# Editing a minibinder against truncated hemoglobin GlbO

This site on GlbO, a group 2 truncated hemoglobin from Actinomycetota, posed a mixed chemical problem. Its helices presented aromatic and aliphatic side chains, while neighboring loops offered arginines and polar backbone. A binder had to cover the greasy surface without stranding charged or polar groups away from water.

Target sequence: MANVSQPNPQPASTPATFYEEVGGAPTFAQLTARFYEEVAKDELLRPLYPEEDLGPAERRLRMFLEQYWGGPHTYSDERGHPRLRMRHVPFHVGPLERDAWLRCMHIAIGSIDAATLDDDHRTALINYMEMAANSLVNSPL

Starting minibinder, 92 residues: SSEYERHVDRMRELVPQADPAVLFALFMLFDSADGATLEDIRFALERLERKLAAGGRAIPNSPSAERDATGQQMISDELDDFEREYRERAAQ

The two are predicted to dock like this:
């Protein structure tokens, strides 16, 4: 019989998540708010968002990043709300849009002071965002 | 079933093999401008298949298995939502 009835001893604490180590919700709120402030001003990116209000996009990005980096499961918990999904114009991302997106993200990450986001955590975020942005572009050169 | 549903089903099969940054890129496509078109789904699927066919696993031996699983589950949930909303619209 498998040992299903007894929990194994656990360490007194678990390691802090990335989310906790970088200051949690205020840090991700600063990141996504600044990112979408820059998107709203960017001549290449703004036209890709047909809505006048970027607030819902900001909130969903914030919840996604929070959950991915070890924070609350709000993104998954708030599933099931009706969404406007079937836009009739494709979302196209070429090298210029990728570069603009990364520029906005670099500004947002750079806006977080070093006491909050140390070099190791900053590098991890930058690497993640660069890999993601490069995954959106069509075939490589 | 529709072409949309077939592409979503195929993507669901590949998500467990996708590296976390690709999963975030899929999120950005799906969440942009209040959702994704069929063309966005095709583009994302073709990109994912191309990366896998090039001989590299989308997720190499990653020391952050918990974070990998989290990203995979989040995208799987998004695909479930797309299918549900598509079926609801098709039923109208």
């Amino acid at each position: 019989m498998a040992n299903v009835s007894q929990p194994n001893p656990q360490p007194a604490s678990t390691p802090a998540t990335f989310y906790e180590e970088v200051g949690g919700a205020p840090t991700f709120a600063q990141l996504t708010a600044r990112f979408y402030e820059e998107v709203a001003k960017d001549e290449l990116l703004r036209p890709l968002y047909p809505e006048e209000d970027l607030g819902p996009a900001e909130r969903r990005l914030r919840m996604f990043l929070e959950q991915y980096w070890g924070g609350p499961h709000t993104y998954s918990d708030e599933r099931g709300h009706p969404r406007l999904r079937m836009r009739h114009v494709p979302f196209h991302v070429g090298p210029l849009e990728r570069d603009a997106w990364l520029r906005c993200m670099h500004i947002a990450i750079g806006s977080i002071d070093a006491a909050t986001l140390d070099d190791d955590h900053r590098t991890a975020l930058i690497n993640y965002m660069e890999m993601a942005a490069n995954s959106l572009v069509n075939s490589p050169l | 079933s529709s072409e949309y549903e077939r592409h979503v089903d195929r993507m669901r099969e590949l998500v467990p093999q996708a590296d976390p940054a690709v999963l975030f890129a899929l999120f950005m496509l799906f969440d942009s401008a209040d959702g994704a078109t069929l063309e966005d789904i095709r583009f994302a699927l073709e990109r994912l298949e191309r990366k896998l066919a090039a001989g590299g696993r989308a997720i190499p031996n990653s020391p952050s298995a918990e974070r990998d699983a989290t990203g995979q589950q989040m995208i799987s949930d998004e695909l479930d939502d797309f299918e549900r909303e598509y079926r609801e619209r098709a039923a109208q």

Every structure and binding effect described here was computed rather than measured. Each mutant was made from the running best, initially the starting design, and all edits were to the binder.

## D31->A, M74->D, E85->A

D31 formed a salt bridge with target R60, as did E85 with target R85, while M74 in helix 4 lay against target F64, Q67, Y68 and Y75. Together the edits sharply lowered predicted affinity. No reliable pose emerged, plausibly because salt bridges were removed and a charge faced aromatic rings.

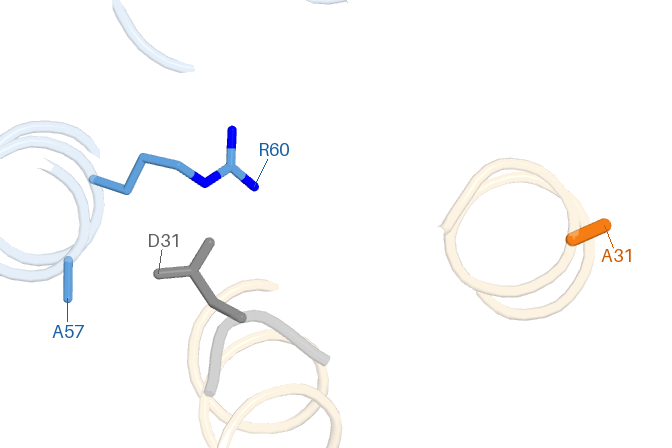
D31->A near target A57 and R60, with the mutant laid onto the earlier pose (old side chain gray, new orange, target blue). Only one of the repeated predictions is pictured each time, with dashes for its possible hydrogen bonds; the description keeps to bonds found in a majority of the models.

## D34->P, D40->T, D80->T

Loop residue D34 grazed target R85, and D80 grazed target R79. D40 in helix 3 paired with target R87 and hydrogen-bonded to the target F91 backbone. The computed binding outlook was positive, and this mutant became the running best. P34 rested on target R87 and H88, neither threonine held a steady contact, and binder D81 gained a hydrogen bond to the target G80 backbone. No single edit could be credited.

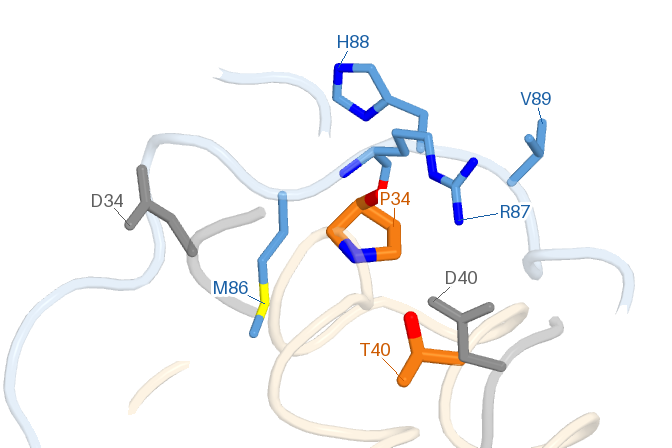
D34->P and D40->T near target M86 to V89, with the old binder laid onto the new pose.

## A25->H, P63->A, F82->Q

A25 in helix 2 sat against target S135 and L136, loop residue P63 brushed target Y68, and F82 had no lasting target contact. The edits were predicted to make a far looser binder than the running best. The model found no dependable pose; histidine may have been too large for the alanine's space.

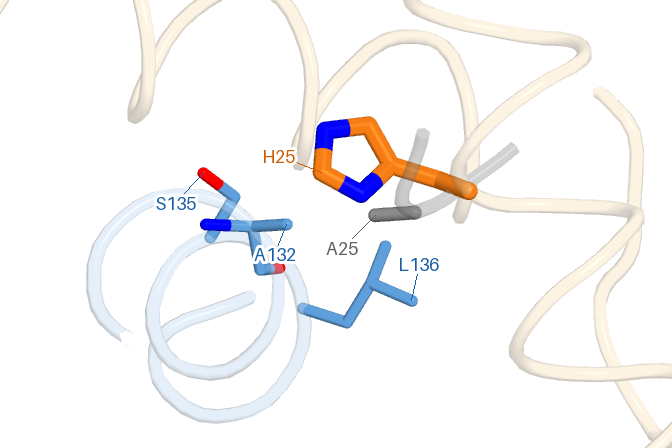
A25->H beside target A132, S135 and L136.

## I75->L, E78->Y, F82->D

In helix 4, I75 grazed target F64, E78 lay against target Y75 and hydrogen-bonded to it, and F82 had no steady target partner. These edits greatly reduced modelled affinity. The binder's placement became uncertain, and losing a carboxylate near the target's arginine-bearing loop was one possible cause.

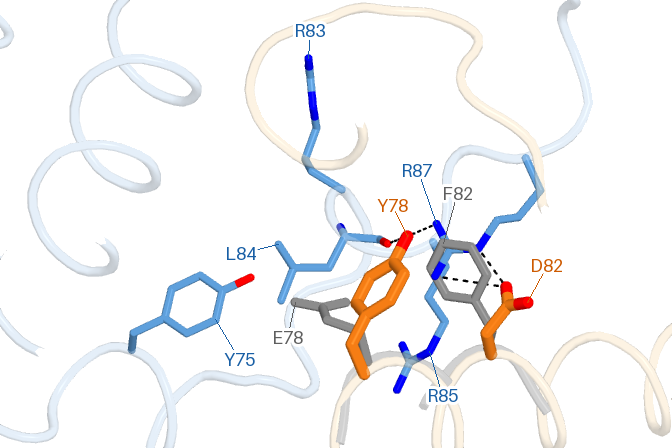
E78->Y and F82->D with target Y75, R83, R85 and R87.

## A33->M, E78->H

Loop residue A33 lightly touched target M86 and R87, while E78 held target Y75. The predicted outlook for binding was strongly negative. No trustworthy pose remained, though histidine, mostly neutral, would be expected to substitute poorly for glutamate near arginines.

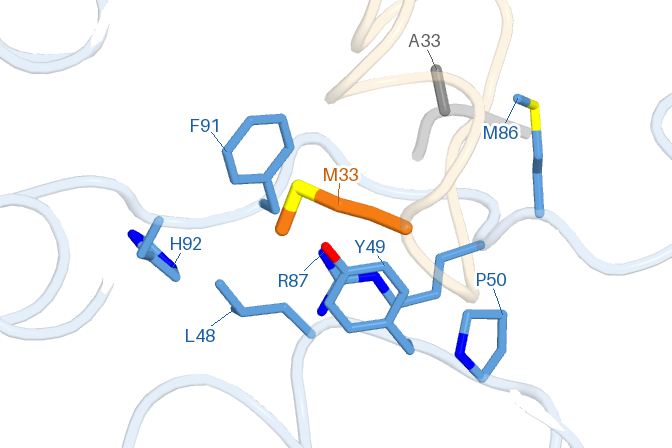
A33->M near target Y49, M86, R87 and F91, overlaid on the earlier pose.

## P20->G

P20 in helix 2 rested against target Y68. This edit gave a far tighter binder in the prediction and was carried into the running best. G20 only skimmed target Y68 and Y128. Binder F24 and M28 gained contact with target L136, while F24 left target L65 and M129, and binder A21 left target A132. Removing the proline ring may have let the helix settle more favorably on the hydrophobic surface.

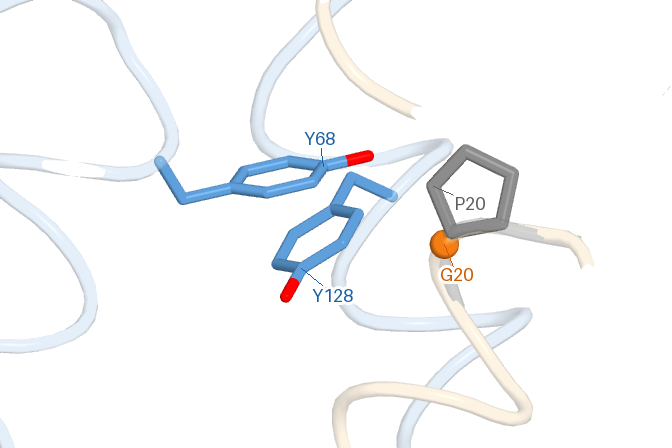
P20->G with target Y68 and Y128.

## G20->P, S32->R, E78->M

G20 skimmed target Y68 and Y128, S32 in helix 2 brushed target R87 to V89 and F91, and E78 engaged target Y75 and R85. The combination cut predicted affinity steeply. No convincing pose formed. Restoring proline reversed a favorable edit, and the added positive charge may have suited the target's arginines poorly.

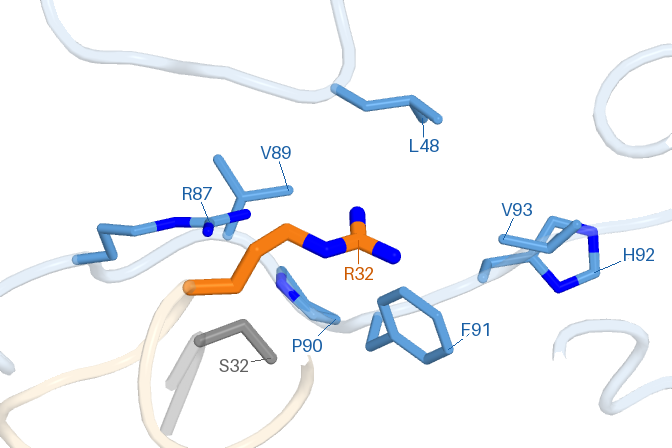
S32->R near target R87, V89 and F91, overlaid on the earlier pose.

## F24->M, F27->I, E78->A

In helix 2, F24 nestled among target L61, F64, W101, Y128, A132 and L136, and F27 met target L61, F64 and Y75. E78 engaged target Y75 and R85. The modelled binding outlook was much poorer. M24 kept only target F64, W101 and Y128, I27 lost target L61, and A78 held nothing steadily. A new hydrogen bond from the binder G20 backbone to target Y128 apparently could not offset thinner packing and a missing salt bridge.

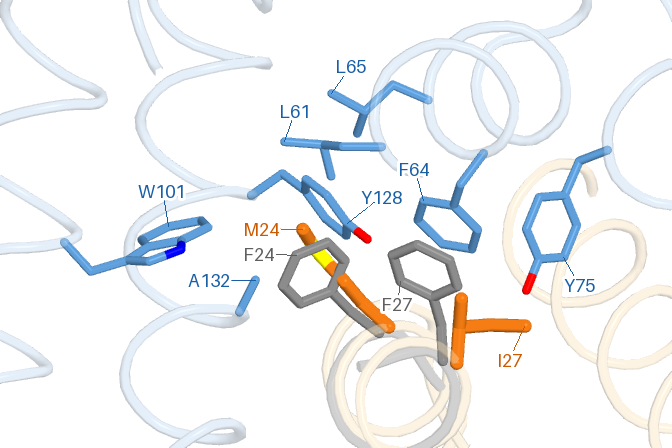
F24->M and F27->I among target L61, F64, Y75, W101 and Y128.

## G20->P, R67->H, E78->M

G20 grazed target Y68 and Y128, R67 in helix 4 lay on target Y68 and W69, and E78 bonded to target Y75 and R85. A much looser binder than the running best was predicted. The pose shifted: P20 leaned on target Y68, H67 kept the arginine's partners, and M78 touched target Y75 without polar bonds. Binder F24 lost target L136, consistent with proline undoing the helix's earlier adjustment.

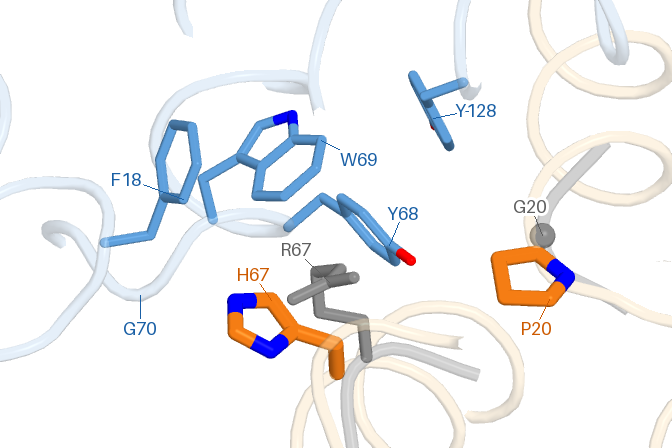
R67->H and G20->P with target Y68, W69 and Y128.

## F24->T, S32->E, F43->Y

F24 occupied the hydrophobic patch around target F64 and W101, S32 brushed target R87 to V89 and F91, and F43 in helix 3 grazed target N138. These edits lowered computed affinity by a wide margin. In a shifted pose, T24 reached only target Y128 and A132, E32 met target Y49, and Y43 hydrogen-bonded to the target backbone at L136 and N138. Lost aromatic packing probably outweighed the new bonds.

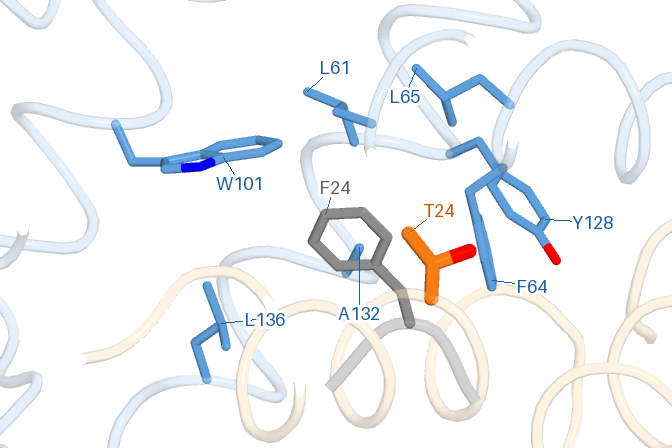
F24->T among target L61, F64, W101, Y128, A132 and L136.

## F30->G, E78->D

F30 in helix 2 just reached target R85, while E78 paired with that arginine and bonded to target Y75. The expected binding outlook was strongly negative. The complex had no reliable arrangement. Aspartate kept the charge but may have lacked the reach, or glycine may have destabilized this part of helix 2.

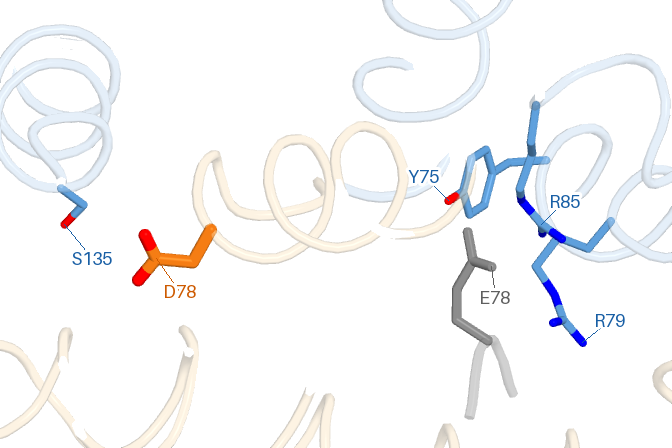
E78->D near target Y75, R79 and R85, overlaid on the earlier pose.

## P34->D

Loop residue P34 now only brushed target R87 and H88. Restoring aspartate was predicted to make the binder neither tighter nor looser, so the running best kept proline. D34 formed a backbone-to-backbone hydrogen bond with target R87, binder A33 gained target P90, and binder M74 lost target Y68. Proline itself therefore seemed to contribute little in this background.

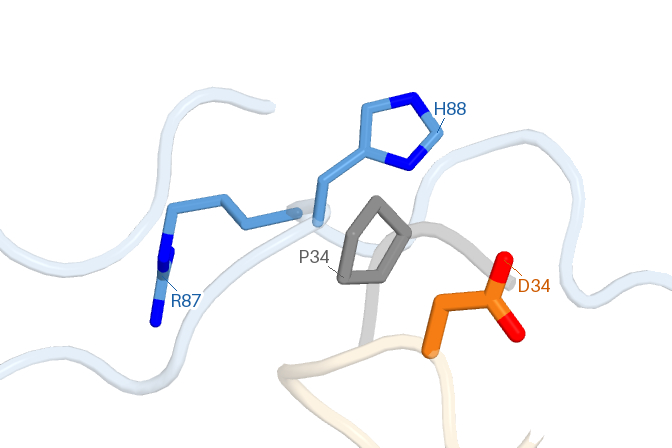
P34->D beside target R87 and H88.

## K51->H, G71->D, D81->W

K51 in helix 3 hydrogen-bonded to the target backbone at S135 and V137. In helix 4, G71 grazed target Y68 and D81 formed a salt bridge with target R79. The edits drove predicted affinity far down. H51 and W81 kept only glancing contacts, and D71 pressed against target Y68. Although binder E78 picked up target R79, the lost polar bonds probably mattered more.

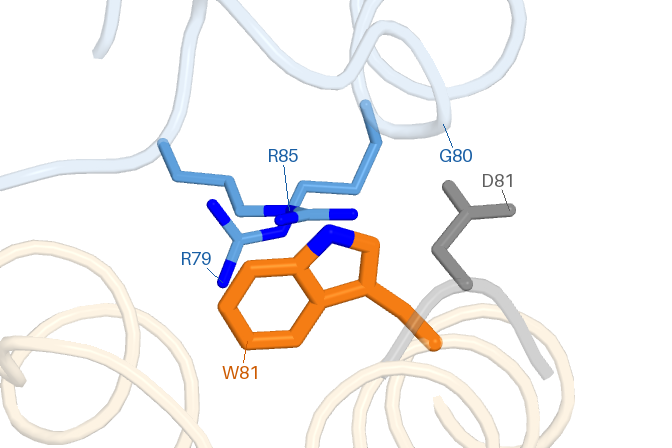
D81->W with target R79, G80 and R85.

## A21->H, P34->K, D77->Y

A21 in helix 2 touched target M131, P34 brushed target R87 and H88, and D77 in helix 4 held target R79 through packing and a backbone hydrogen bond. The computed outlook for binding was far worse. No settled pose was found, but adding a lysine and removing an acid near target arginines may have been electrostatically costly.

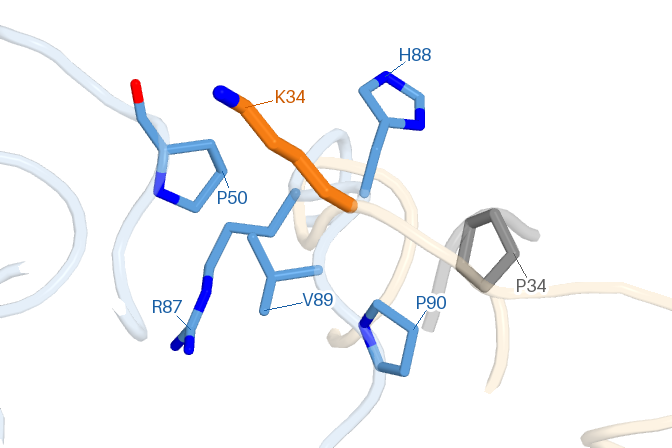
P34->K near target R87, H88 and P90, overlaid on the earlier pose.

## R47->Q, T70->S, D77->E

R47 in helix 3 lay against target N138, T70 in helix 4 grazed target Q67 and Y68, and D77 held target R79. Relative to the running best, the mutant was modelled as far looser. It lacked a credible pose, so contacts could not explain why such mild substitutions cost so much.

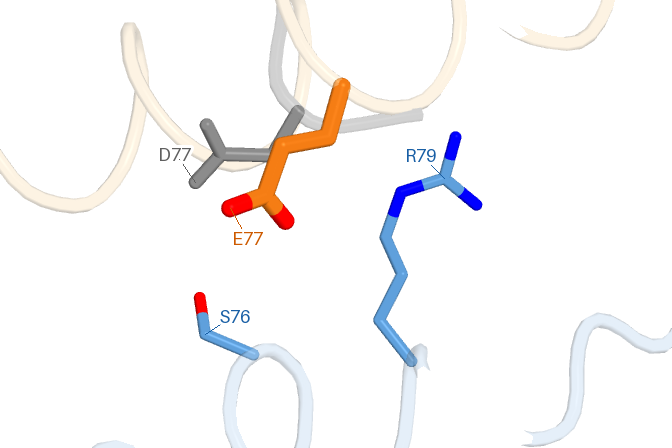
D77->E beside target S76 and R79.

## G20->E, S32->G, D81->A

G20 skimmed target Y68 and Y128, S32 brushed target R87 to V89 and F91, and D81 paired with target R79. This set severely reduced predicted affinity. The binder could not be placed with confidence. A glutamate crowding the tyrosines and a lost salt bridge were both plausible causes.

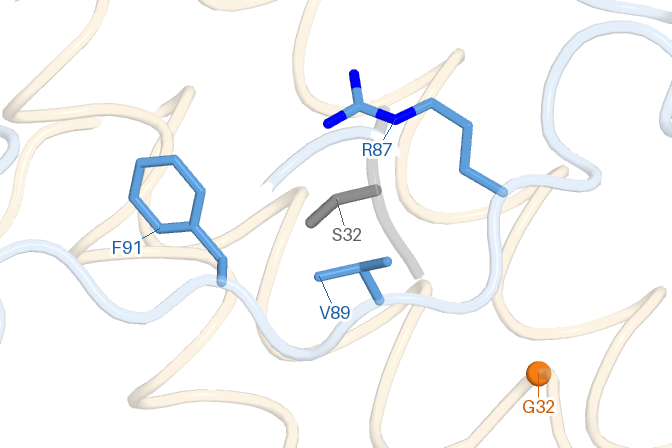
S32->G near target R87, V89 and F91, overlaid on the earlier pose.

## A21->M, F27->W, D68->L

A21 touched target M131, F27 met target L61, F64 and Y75, and binder D68 in helix 4 grazed target Y68. The predicted binding outlook was neutral, and the edits were not kept. M21 added target Y128 and A132, W27 added target R60 and a hydrogen bond to target Y75, and L68 made no steady contact. Losses elsewhere may have cancelled these gains, as binder F24 left target L136 and binder K51 released the target V137 backbone.

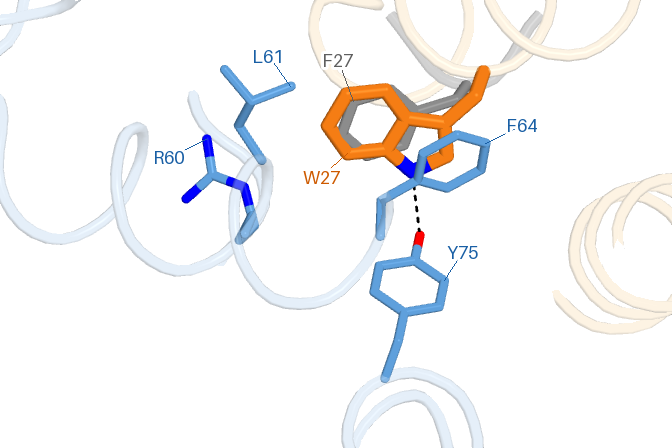
F27->W among target R60, L61, F64 and Y75.

## A33->M, R47->E

A33 lightly touched target R85 and R87, and R47 rested on target N138. The pair made a tighter binder in the prediction, which became the running best. M33 had no lasting target contact, whereas E47 kept target N138 and hydrogen-bonded to target S139. The binder A21 backbone also gained a bond to target S135. The contacts pointed toward E47, though neither edit was tested alone. They also left E78->H as the likelier culprit in the earlier M33 mutant.

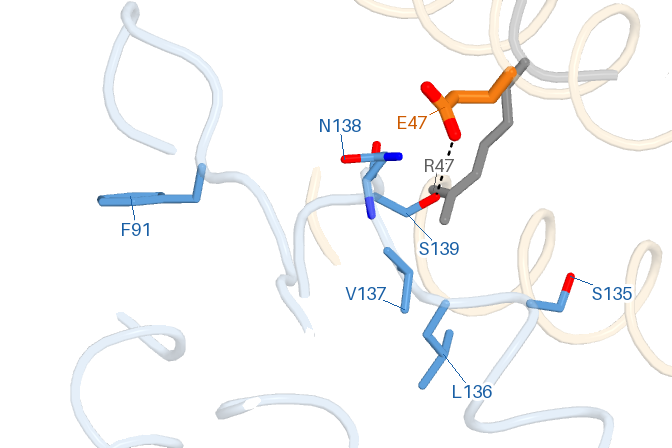
R47->E with target F91 and S135 to S139.

## E39->D

E39 in helix 3 had no steady contact with the target. Shortening it left predicted affinity about unchanged, and the running best kept glutamate. D39 was equally unengaged, so side-chain length probably mattered little here.

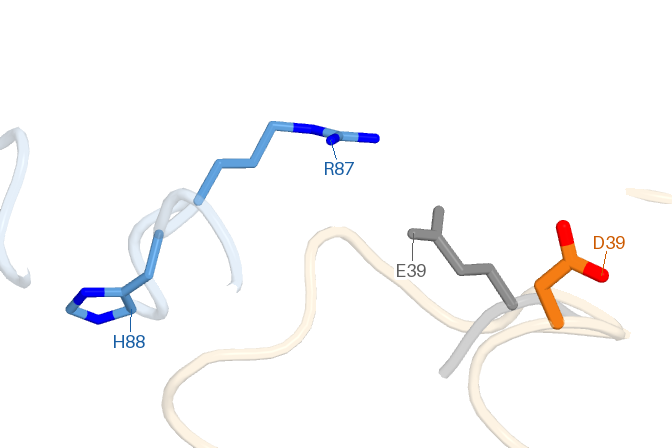
E39->D with target R87 and H88.

## The final design and what the target favored

The overall best carried P20->G, A33->M, D34->P, D40->T, R47->E and D80->T. It had a confidently modelled interface and was predicted to bind far better than the start.

Final sequence: SSEYERHVDRMRELVPQADGAVLFALFMLFDSMPGATLETIRFALEELERKLAAGGRAIPNSPSAERDATGQQMISDELTDFEREYRERAAQ

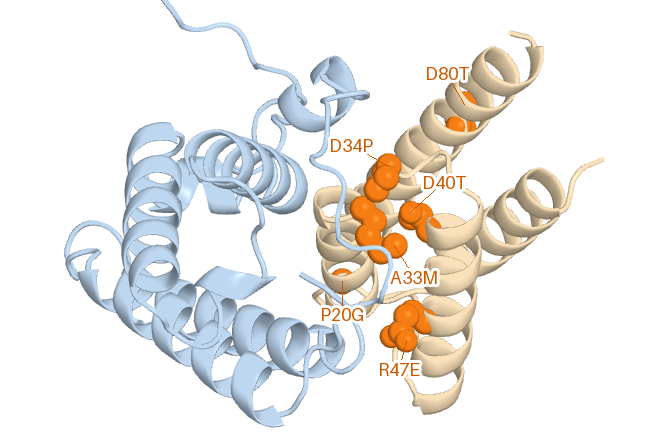
The final complex, with the target pale blue, the binder pale orange and side chains that differ from the start as orange spheres.

The predictions favored a hydrophobic face on binder helix 2, with aromatic rings at 24 and 27 against target L61 and F64, and a small A25 alongside M28 against target L136. Glycine rather than proline at binder position 20 was the only gain traced to a single edit. From helix 4, binder R67 and M74 covered the aromatic surface around target Y68.

Around that core, the predictions favored acids facing arginines: binder D31 at target R60, binder D77 and D81 at target R79, and binder E78 at target Y75 and R83. Binder E47 and K51 supplied hydrogen bonds to the target stretch from S135 to S139.

Every mutant that replaced binder E78 fared far worse, as did those that removed the ring at 24, put histidine at 25 or placed an acid at 74, although each carried other edits too. Extra bulk at 21 and 27 brought no net predicted gain in the mutant that carried it, and positions 34 and 39 tolerated aspartate. Overall, the predictions favored keeping both the aromatic core and its acidic rim intact.